Scientist: Which surface of ribulose-phosphate 3-epimerase does this 81-residue minibinder cover?

The target sequence is MPRSTWAPCADAVLLAPSMLAADFGNLASEARALEDSGAERLHVDVMDGVFVPNFTFGTDAVRCLRKATDLPLELHLMIVKPERHLETFAEAGADGITVHYEASPHLHRTLTRIRDLDCRAGAAINPSTPASCLDDVLEGCDLALVMTINPGFGGQRLIQRTLSKVARVRAEVERQGLSTEIEVDGGVDASNARSCVDAGANVLVAGTAVFGHADGPAAGGRQVLAAAAGSPAGE

The starting binder is GYDFPNLDLSKMSNQEAQEAFMEFLRRFAETGTFDREVLLRFYRRIFGDRKEFLFSFLDMLEGAIPGLDEEKVQALKRVVQ

Predicted structure:
């Protein structure tokens, strides 16, 4: 199955539910619970406990999810030396691989290698990293991820100042004439989804807002998307 | 520092147990020795007796933690099988 059949959608707002889970027995059931949520992809957080102070699991968790769903798997690698693991994650079933600027001293080369593996290439920046750090590699990115929290912990509130960085990345994508998707990850919910979109994001990563919804993850996903469109469902 | 032989993982949050496990790995990487029973307690508590998840995680950390080389990763894997 070709891992690169998913295409960027610059004109639509997309939902990428976060699979930030510590319970390995629930990954497949969590993926299945997203049926009818409006999700266009799954956001798979990979943390090594070295780049960030917490960890999730490696390639076997990706293989588990690949068996459980046909949705595109968008990996967010919060690991040191991510360039050493790209082939292994691609072979496990990744459709997209996002690496951090702060972990990637040869970011241009790393993004090129991700594309050479038939994966969509993404670059992420932490809240303290200026958006301009991505300017010279945006042409090699299918996705730019602006972290709206400090990575490593769930349940944080969105850092409002990071939305100005979203706007800065959007302006540069447009200045270069690119179709790069702009993603936000961290504290996204119905109360701020519209603000993220207004700032220039078109891919919304949401975890607790989706999986913690009283009427289940499908309703949670639809609520975030409705709020992003300006619909009163999240009022 | 952790007193690993006396650590009660059942009273820790998932995050606290994970932090303790990372310190366990750092100490092993530095000293070349580890307590097998402590490793097995972390394995059960964090990875739920699913050795494939532990193994793929350790493979990701090879060369990432200073001193945690291939030989040390294999030594941890041998305890779990």
């Amino acid at each position: 199955m070709p891992r690169s059949t998913w295409a960027p959608c610059a004109d639509a707002v997309l939902l990428a539910p976060s699979m930030l889970a510590a319970d390995f027995g629930n990954l497949a059931s969590e993926a299945r619970a997203l049926e009818d949520s409006g999700a266009e992809r799954l956001h798979v957080d990979v943390m090594d406990g070295v780049f960030v102070p917490n960890f999730t699991f490696g390639t076997d968790a990706v293989r588990c999810l690949r068996k459980a769903t046909d949705l595109p798997l968008e990996l967010h690698l919060m690991i040191v030396k991510p360039e050493r693991h790209l082939e292994t994650f691609a072979e496990a079933g990744a459709d997209g691989i996002t690496v951090h600027y702060e972990a990637s001293p040869h970011l241009h080369r790393t993004l090129t290698r991700i594309r050479d593996l038939d994966c969509r290439a993404g670059a992420a920046i932490n809240p303290s990293t200026p958006a301009s750090c991505l300017d010279d590699v945006l042409e090699g990115c299918d996705l730019a991820l602006v972290m709206t929290i400090n990575p490593g912990f769930g349940g944080q509130r969105l850092i409002q100042r990071t939305l100005s960085k979203v706007a800065r990345v959007r302006a540069e994508v447009e200045r270069q004439g690119l179709s790069t998707e702009i993603e936000v990850d961290g504290g996204v919910d119905a109360s701020n989804a519209r603000s993220c979109v207004d700032a220039g994001a078109n891919v919304l990563v949401a975890g607790t807002a989706v999986f913690g919804h009283a009427d289940g993850p499908a309703a949670g996903g639809r609520q975030v998307l409705a709020a992003a469109a300006g619909s009163p469902a999240g009022e | 520092g952790y007193d690993f032989p006396n650590l009660d993982l059942s009273k820790m949050s998932n995050q606290e147990a994970q932090e303790a496990f990372m310190e366990f790995l750092r100490r092993f990487a530095e000293t070349g020795t580890f307590d097998r029973e402590v490793l097995l307690r972390f394995y059960r508590r964090i990875f739920g007796d699913r050795k494939e998840f532990l193994f793929s995680f350790l493979d990701m950390l090879e060369g990432a933690i200073p001193g945690l080389d291939e030989e040390k990763v294999q030594a941890l894997k041998r305890v779990v099988q």

Colleague: It covers a patch made mostly of loops, where hydrophobic and acidic side chains lie together. Three binder helices gather around target F55, and helix 3 also runs past target F57, D48 and D60. All structures and outcomes here are model predictions, so experiments might show something different.

Scientist: Each round is compared with the best design so far, the incumbent. What does the binder substitution Q15->F do?

Colleague: Predicted affinity falls sharply. Q15, in helix 1, rests against target F153, but the variant cannot be placed reliably on the target. Pairing two aromatic rings is chemically plausible, so perhaps this ring fits poorly or the polar group is missed.

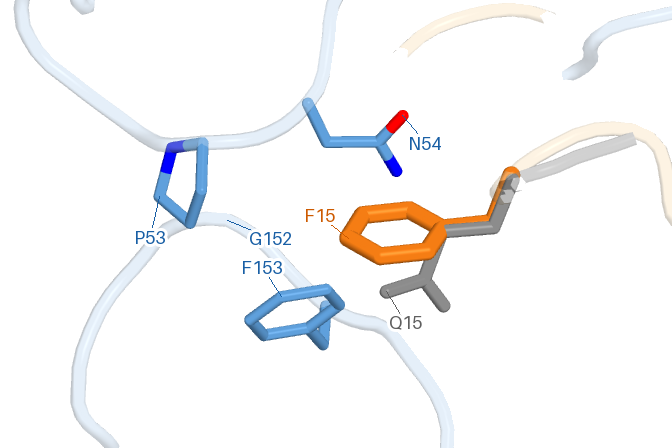
Q15->F near target N54 and F153, with the old side chain gray, the new one orange and target residues blue. In every panel, a dashed line is a polar contact in that particular model; the text counts only contacts that most of the models share.

Scientist: What about R50->D, in the loop before helix 3?

Colleague: It is predicted to be strongly deleterious. The arginine only grazes target F24 and G25, whereas aspartate puts a negative charge near target D60, probably causing repulsion. Binder F53 also loses contact with target D60 and A61, and binder R26 loses its hydrogen bond to the target G49 backbone.

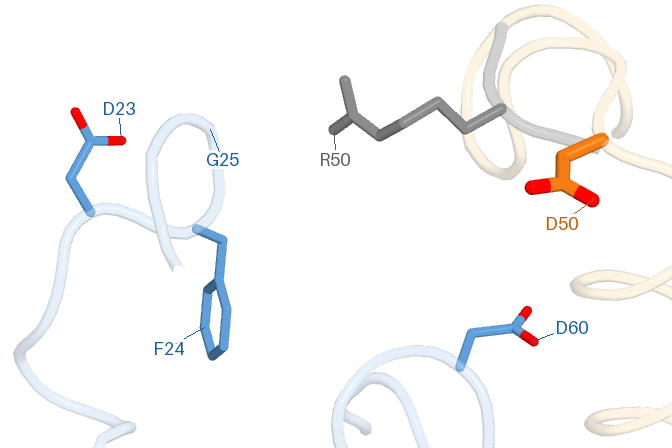
R50->D with target F24, G25 and D60.

Scientist: And F57->L, in the binder's helix 3?

Colleague: Predicted affinity rises, and this becomes the incumbent. Leucine sits against target D48 and F55, as phenylalanine does. Nearby, binder M60 trades contact with target D48 for target F89, although binder R26 loses its hydrogen bond to target G49. The smaller side chain may let the helix settle more comfortably.

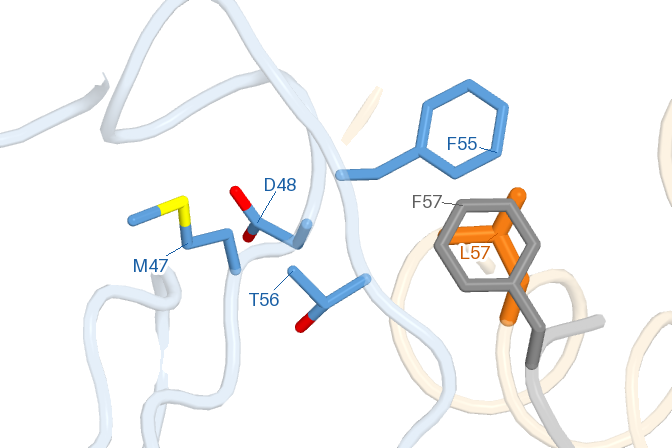
Binder F57->L with target D48 and F55.

Scientist: With L57 in place, how does F53->V fare?

Colleague: The variant is expected to be a weaker binder. F53, in helix 3, lies against target F57 and D60, and its backbone hydrogen-bonds to that aspartate. Valine keeps only the contact with target F57, presumably because it is too short to span both.

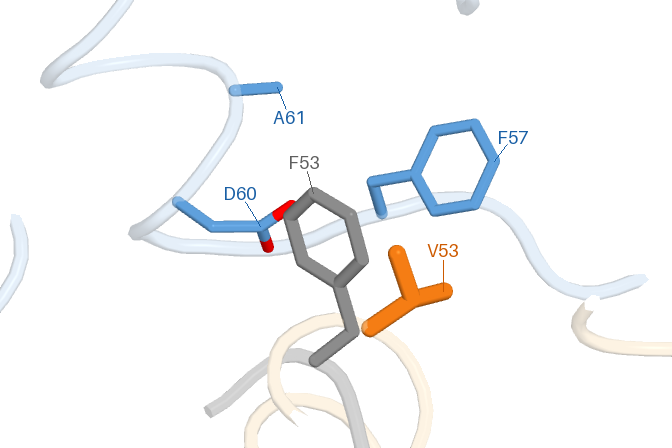
F53->V with target F57, D60 and A61.

Scientist: Suppose helix 3 takes E52->M, S56->A and L57->F together.

Colleague: Predicted affinity is much lower, and no dependable binding arrangement emerges. Methionine removes a negative charge near target D60, but cannot form E52's salt bridge to target R63. Alanine removes a hydroxyl near target G58 and T59, and phenylalanine reverses the earlier gain. Their shares of the loss cannot be separated.

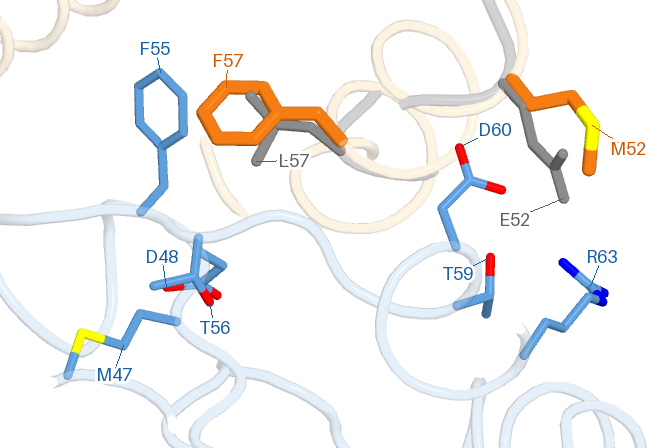
E52->M and L57->F with target D48, F55, D60 and R63.

Scientist: What happens with Q18->N, S56->Q and E62->W?

Colleague: Together they are predicted to be highly deleterious. In helix 1, N18 still touches target F55, but hydrogen-bonds to target N54 instead of the F55 backbone. Binder Q56 bonds to the target T59 backbone, the backbone of loop residue W62 bonds to target R84, and binder L61 gains contact with target V50. The lost bond to F55 might outweigh these additions, but no single substitution can be blamed.

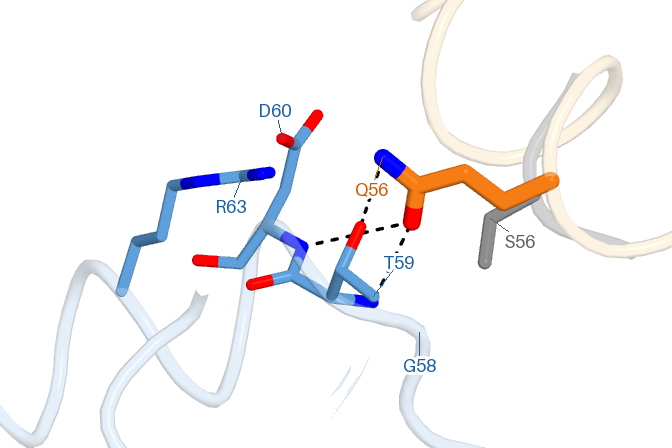
S56->Q with target G58, T59 and D60.

Scientist: How about F47->E, in helix 2?

Colleague: Predicted affinity falls steeply. F47 nestles against target F55 and F57, and with glutamate the model finds no convincing complex. Burying a charge beside two aromatic rings is probably costly.

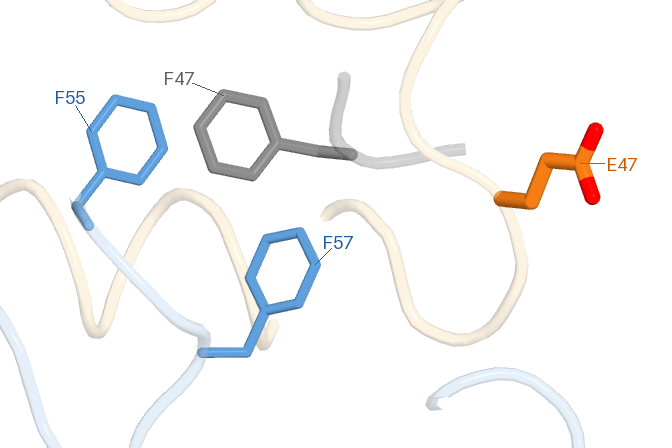
F47->E with target F55 and F57.

Scientist: And F47->Y at the same position?

Colleague: This too is expected to be a much weaker binder, with no reliable placement. Tyrosine keeps the ring, so aromatic character alone seems insufficient. Its hydroxyl may lack room or a hydrogen-bond partner beside the target's two phenylalanines.

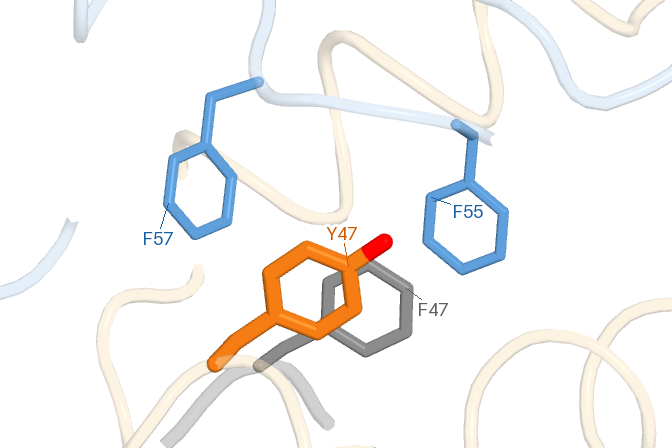
F47->Y beside target F55 and F57.

Scientist: What does L61->M do at the end of helix 3?

Colleague: It lowers predicted affinity greatly. Leucine presses against target D48, while methionine only brushes target D48 and F55. Both are hydrophobic, which suggests that leucine's branched shape fills this spot better than a flexible, unbranched chain.

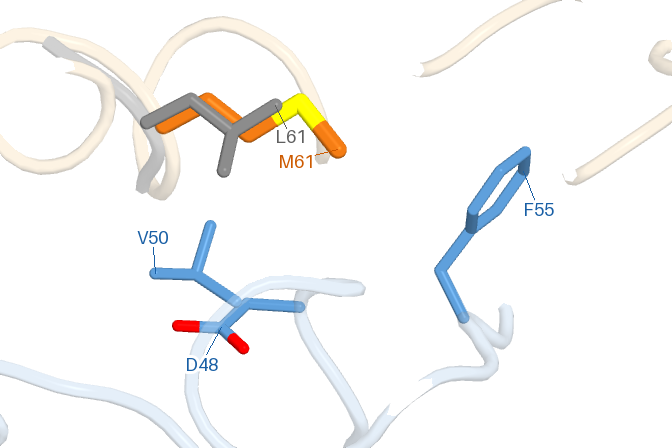
L61->M with target D48, V50 and F55.

Scientist: Back in helix 1, what about Q18->F?

Colleague: The substitution is predicted to be severely deleterious, leaving the binder's position uncertain. Glutamine both leans on target F55 and hydrogen-bonds to its backbone. A phenylalanine side chain cannot make that bond, and its bulk may crowd the loop.

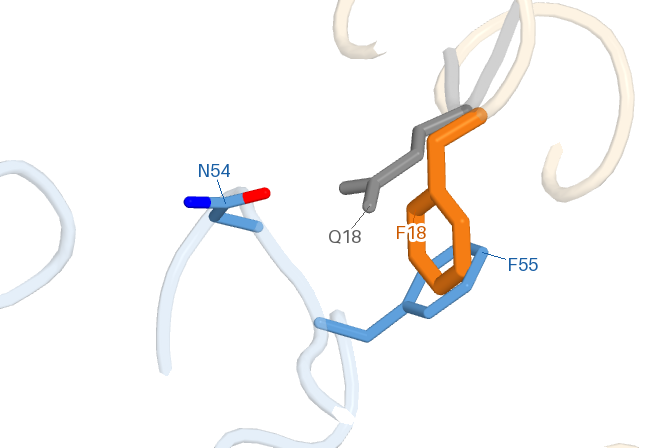
Q18->F with target N54 and F55.

Scientist: How does the round with F47->S turn out?

Colleague: Predicted affinity is far lower, without a trustworthy complex to inspect. Serine probably leaves a gap where the ring meets target F55 and F57. Along with the glutamate and tyrosine results, this points to a need for a large, fully nonpolar side chain.

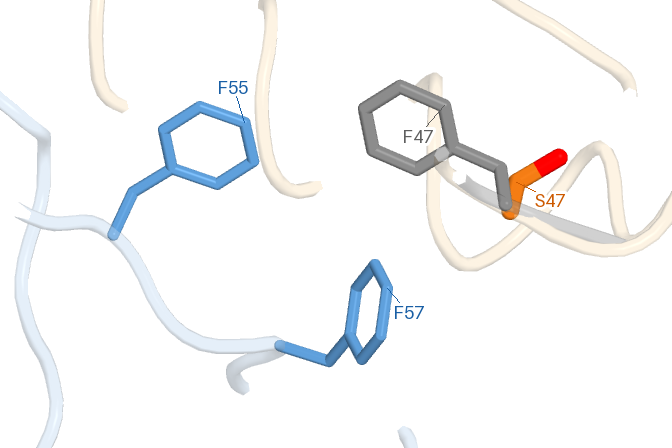
F47->S near target F55 and F57.

Scientist: And L61->A?

Colleague: A much weaker binder is expected, and it has no well-defined position on the target. Alanine is probably too short to keep leucine's contact with target D48. As with methionine, being nonpolar does not appear to be enough.

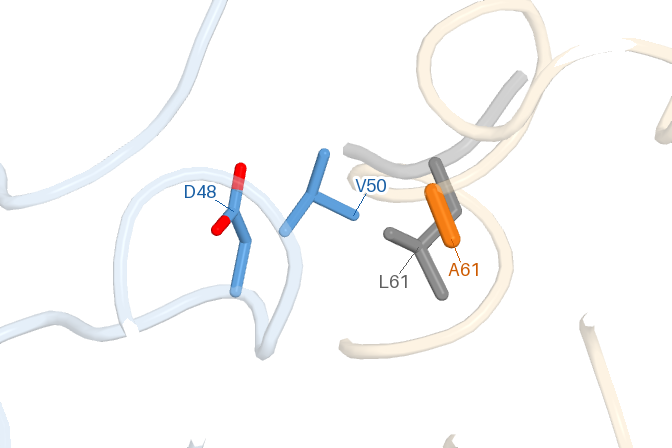
L61->A with target D48 and V50.

Scientist: What if Q18->F, F53->Y and L57->V are combined?

Colleague: Predicted affinity falls a long way, and the new contacts cannot be established. Q18->F causes a large predicted loss on its own, so it could suffice here. Tyrosine adds a hydroxyl near target F57 and D60, and valine shortens the side chain facing target D48 and F55, but neither effect is isolated.

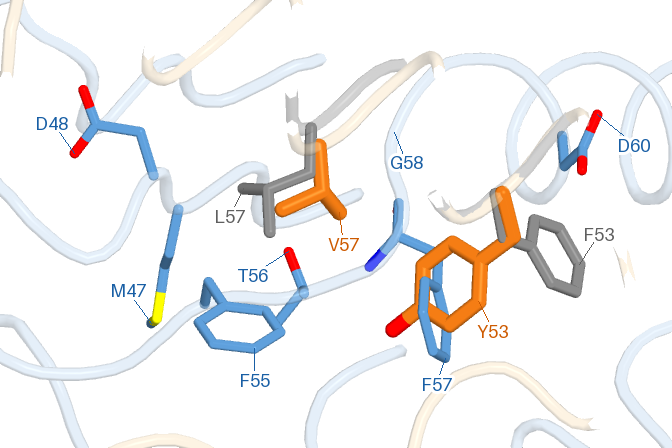
F53->Y and L57->V with target D48, F55, F57 and D60.

Scientist: What comes of Q15->H?

Colleague: It is predicted to be beneficial, and joins L57 in the incumbent. Histidine keeps glutamine's contact with target F153, adds one with target P53, and hydrogen-bonds to target N54. Its ring is smaller than phenylalanine's and carries polar nitrogens, which may explain why the two fare so differently here.

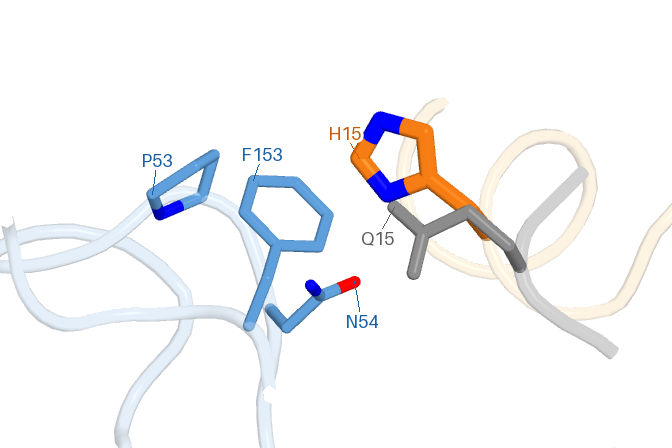
Q15->H with target P53, N54 and F153.

Scientist: On that incumbent, what do R50->F, E52->W and G63->Q do?

Colleague: The set is predicted to be strongly deleterious. F50 makes no lasting contact, where arginine skims target F24 and F57. W52 still lies against target D60. In the loop after helix 3, glycine's backbone hydrogen bond to target K81 gives way to glancing contacts with target K81 and R84. Binder H15 shifts its hydrogen bond from target N54 to the P53 backbone, while binder Q18 picks up N54. Losing glycine's flexibility may matter, but the cause is unresolved.

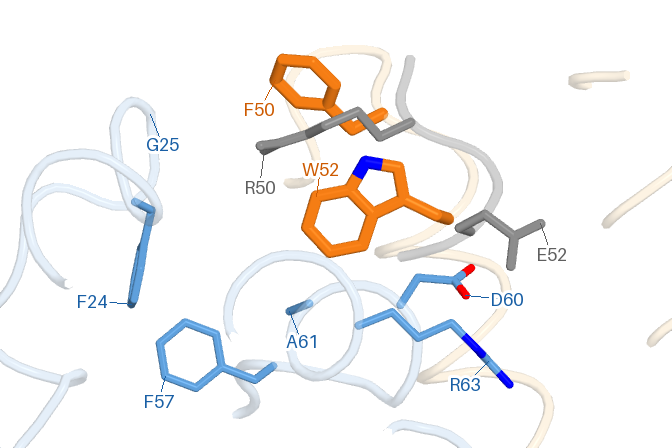
E52->W and R50->F with target F24, F57, D60 and R63.

Scientist: And Q18->K, F28->Y and R50->N?

Colleague: Predicted affinity is higher, and all three are carried forward. K18 keeps glutamine's packing and hydrogen bond at target F55 and adds a bond to target N54, which binder H15 gives up. Position 28, in helix 1, has no persistent target contact before or after. N50 lightly touches target D60, without the negative charge that aspartate brings. Lysine's long reach and donor group offer a plausible explanation, but the credit belongs to the set.

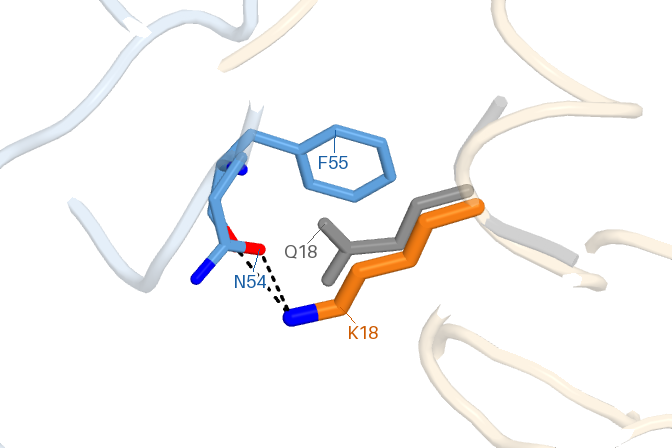
Q18->K with target N54 and F55.

Scientist: Which design is best overall?

Colleague: The one carrying Q15->H, Q18->K, F28->Y, R50->N and F57->L. Its predicted affinity is far higher than the starting binder's, and its interface is modelled with confidence.

Its sequence is GYDFPNLDLSKMSNHEAKEAFMEFLRRYAETGTFDREVLLRFYRRIFGDNKEFLFSLLDMLEGAIPGLDEEKVQALKRVVQ

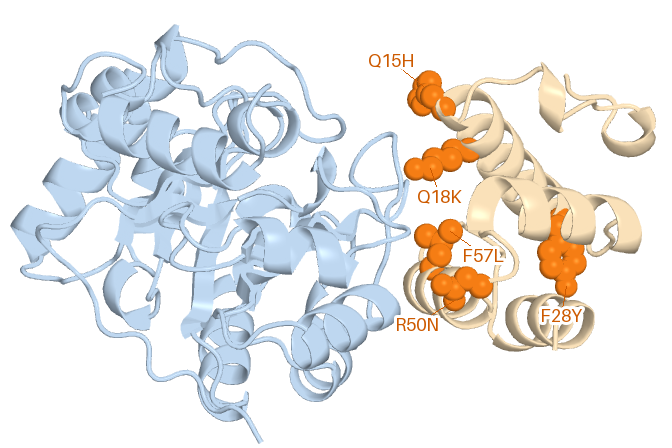
The whole final complex, with the target pale blue, the binder pale orange and side chains that differ from the start as orange spheres.

Scientist: So what does this target want from a binder?

Colleague: The predictions favor a close-fitting, largely hydrophobic enclosure for target F55, built from binder K18, F21, M22, I46, F47 and L57. Phenylalanine is preferred at 47, and leucine over phenylalanine at 57. Along helix 3, they favor phenylalanine at 53 against target F57 and leucine at 61 against target D48. Binder M60 covers target V46, I79, H85 and F89, though no round tests an alternative.

In helix 1, the predictions favor side chains that can both pack and hydrogen-bond: histidine at 15 beside target F153, and a long donor such as lysine or glutamine at 18, reaching the target F55 backbone. They disfavor phenylalanine at either position, polar groups at 47, valine at 53, alanine or methionine at 61, and a negative charge at 50 beside target D60.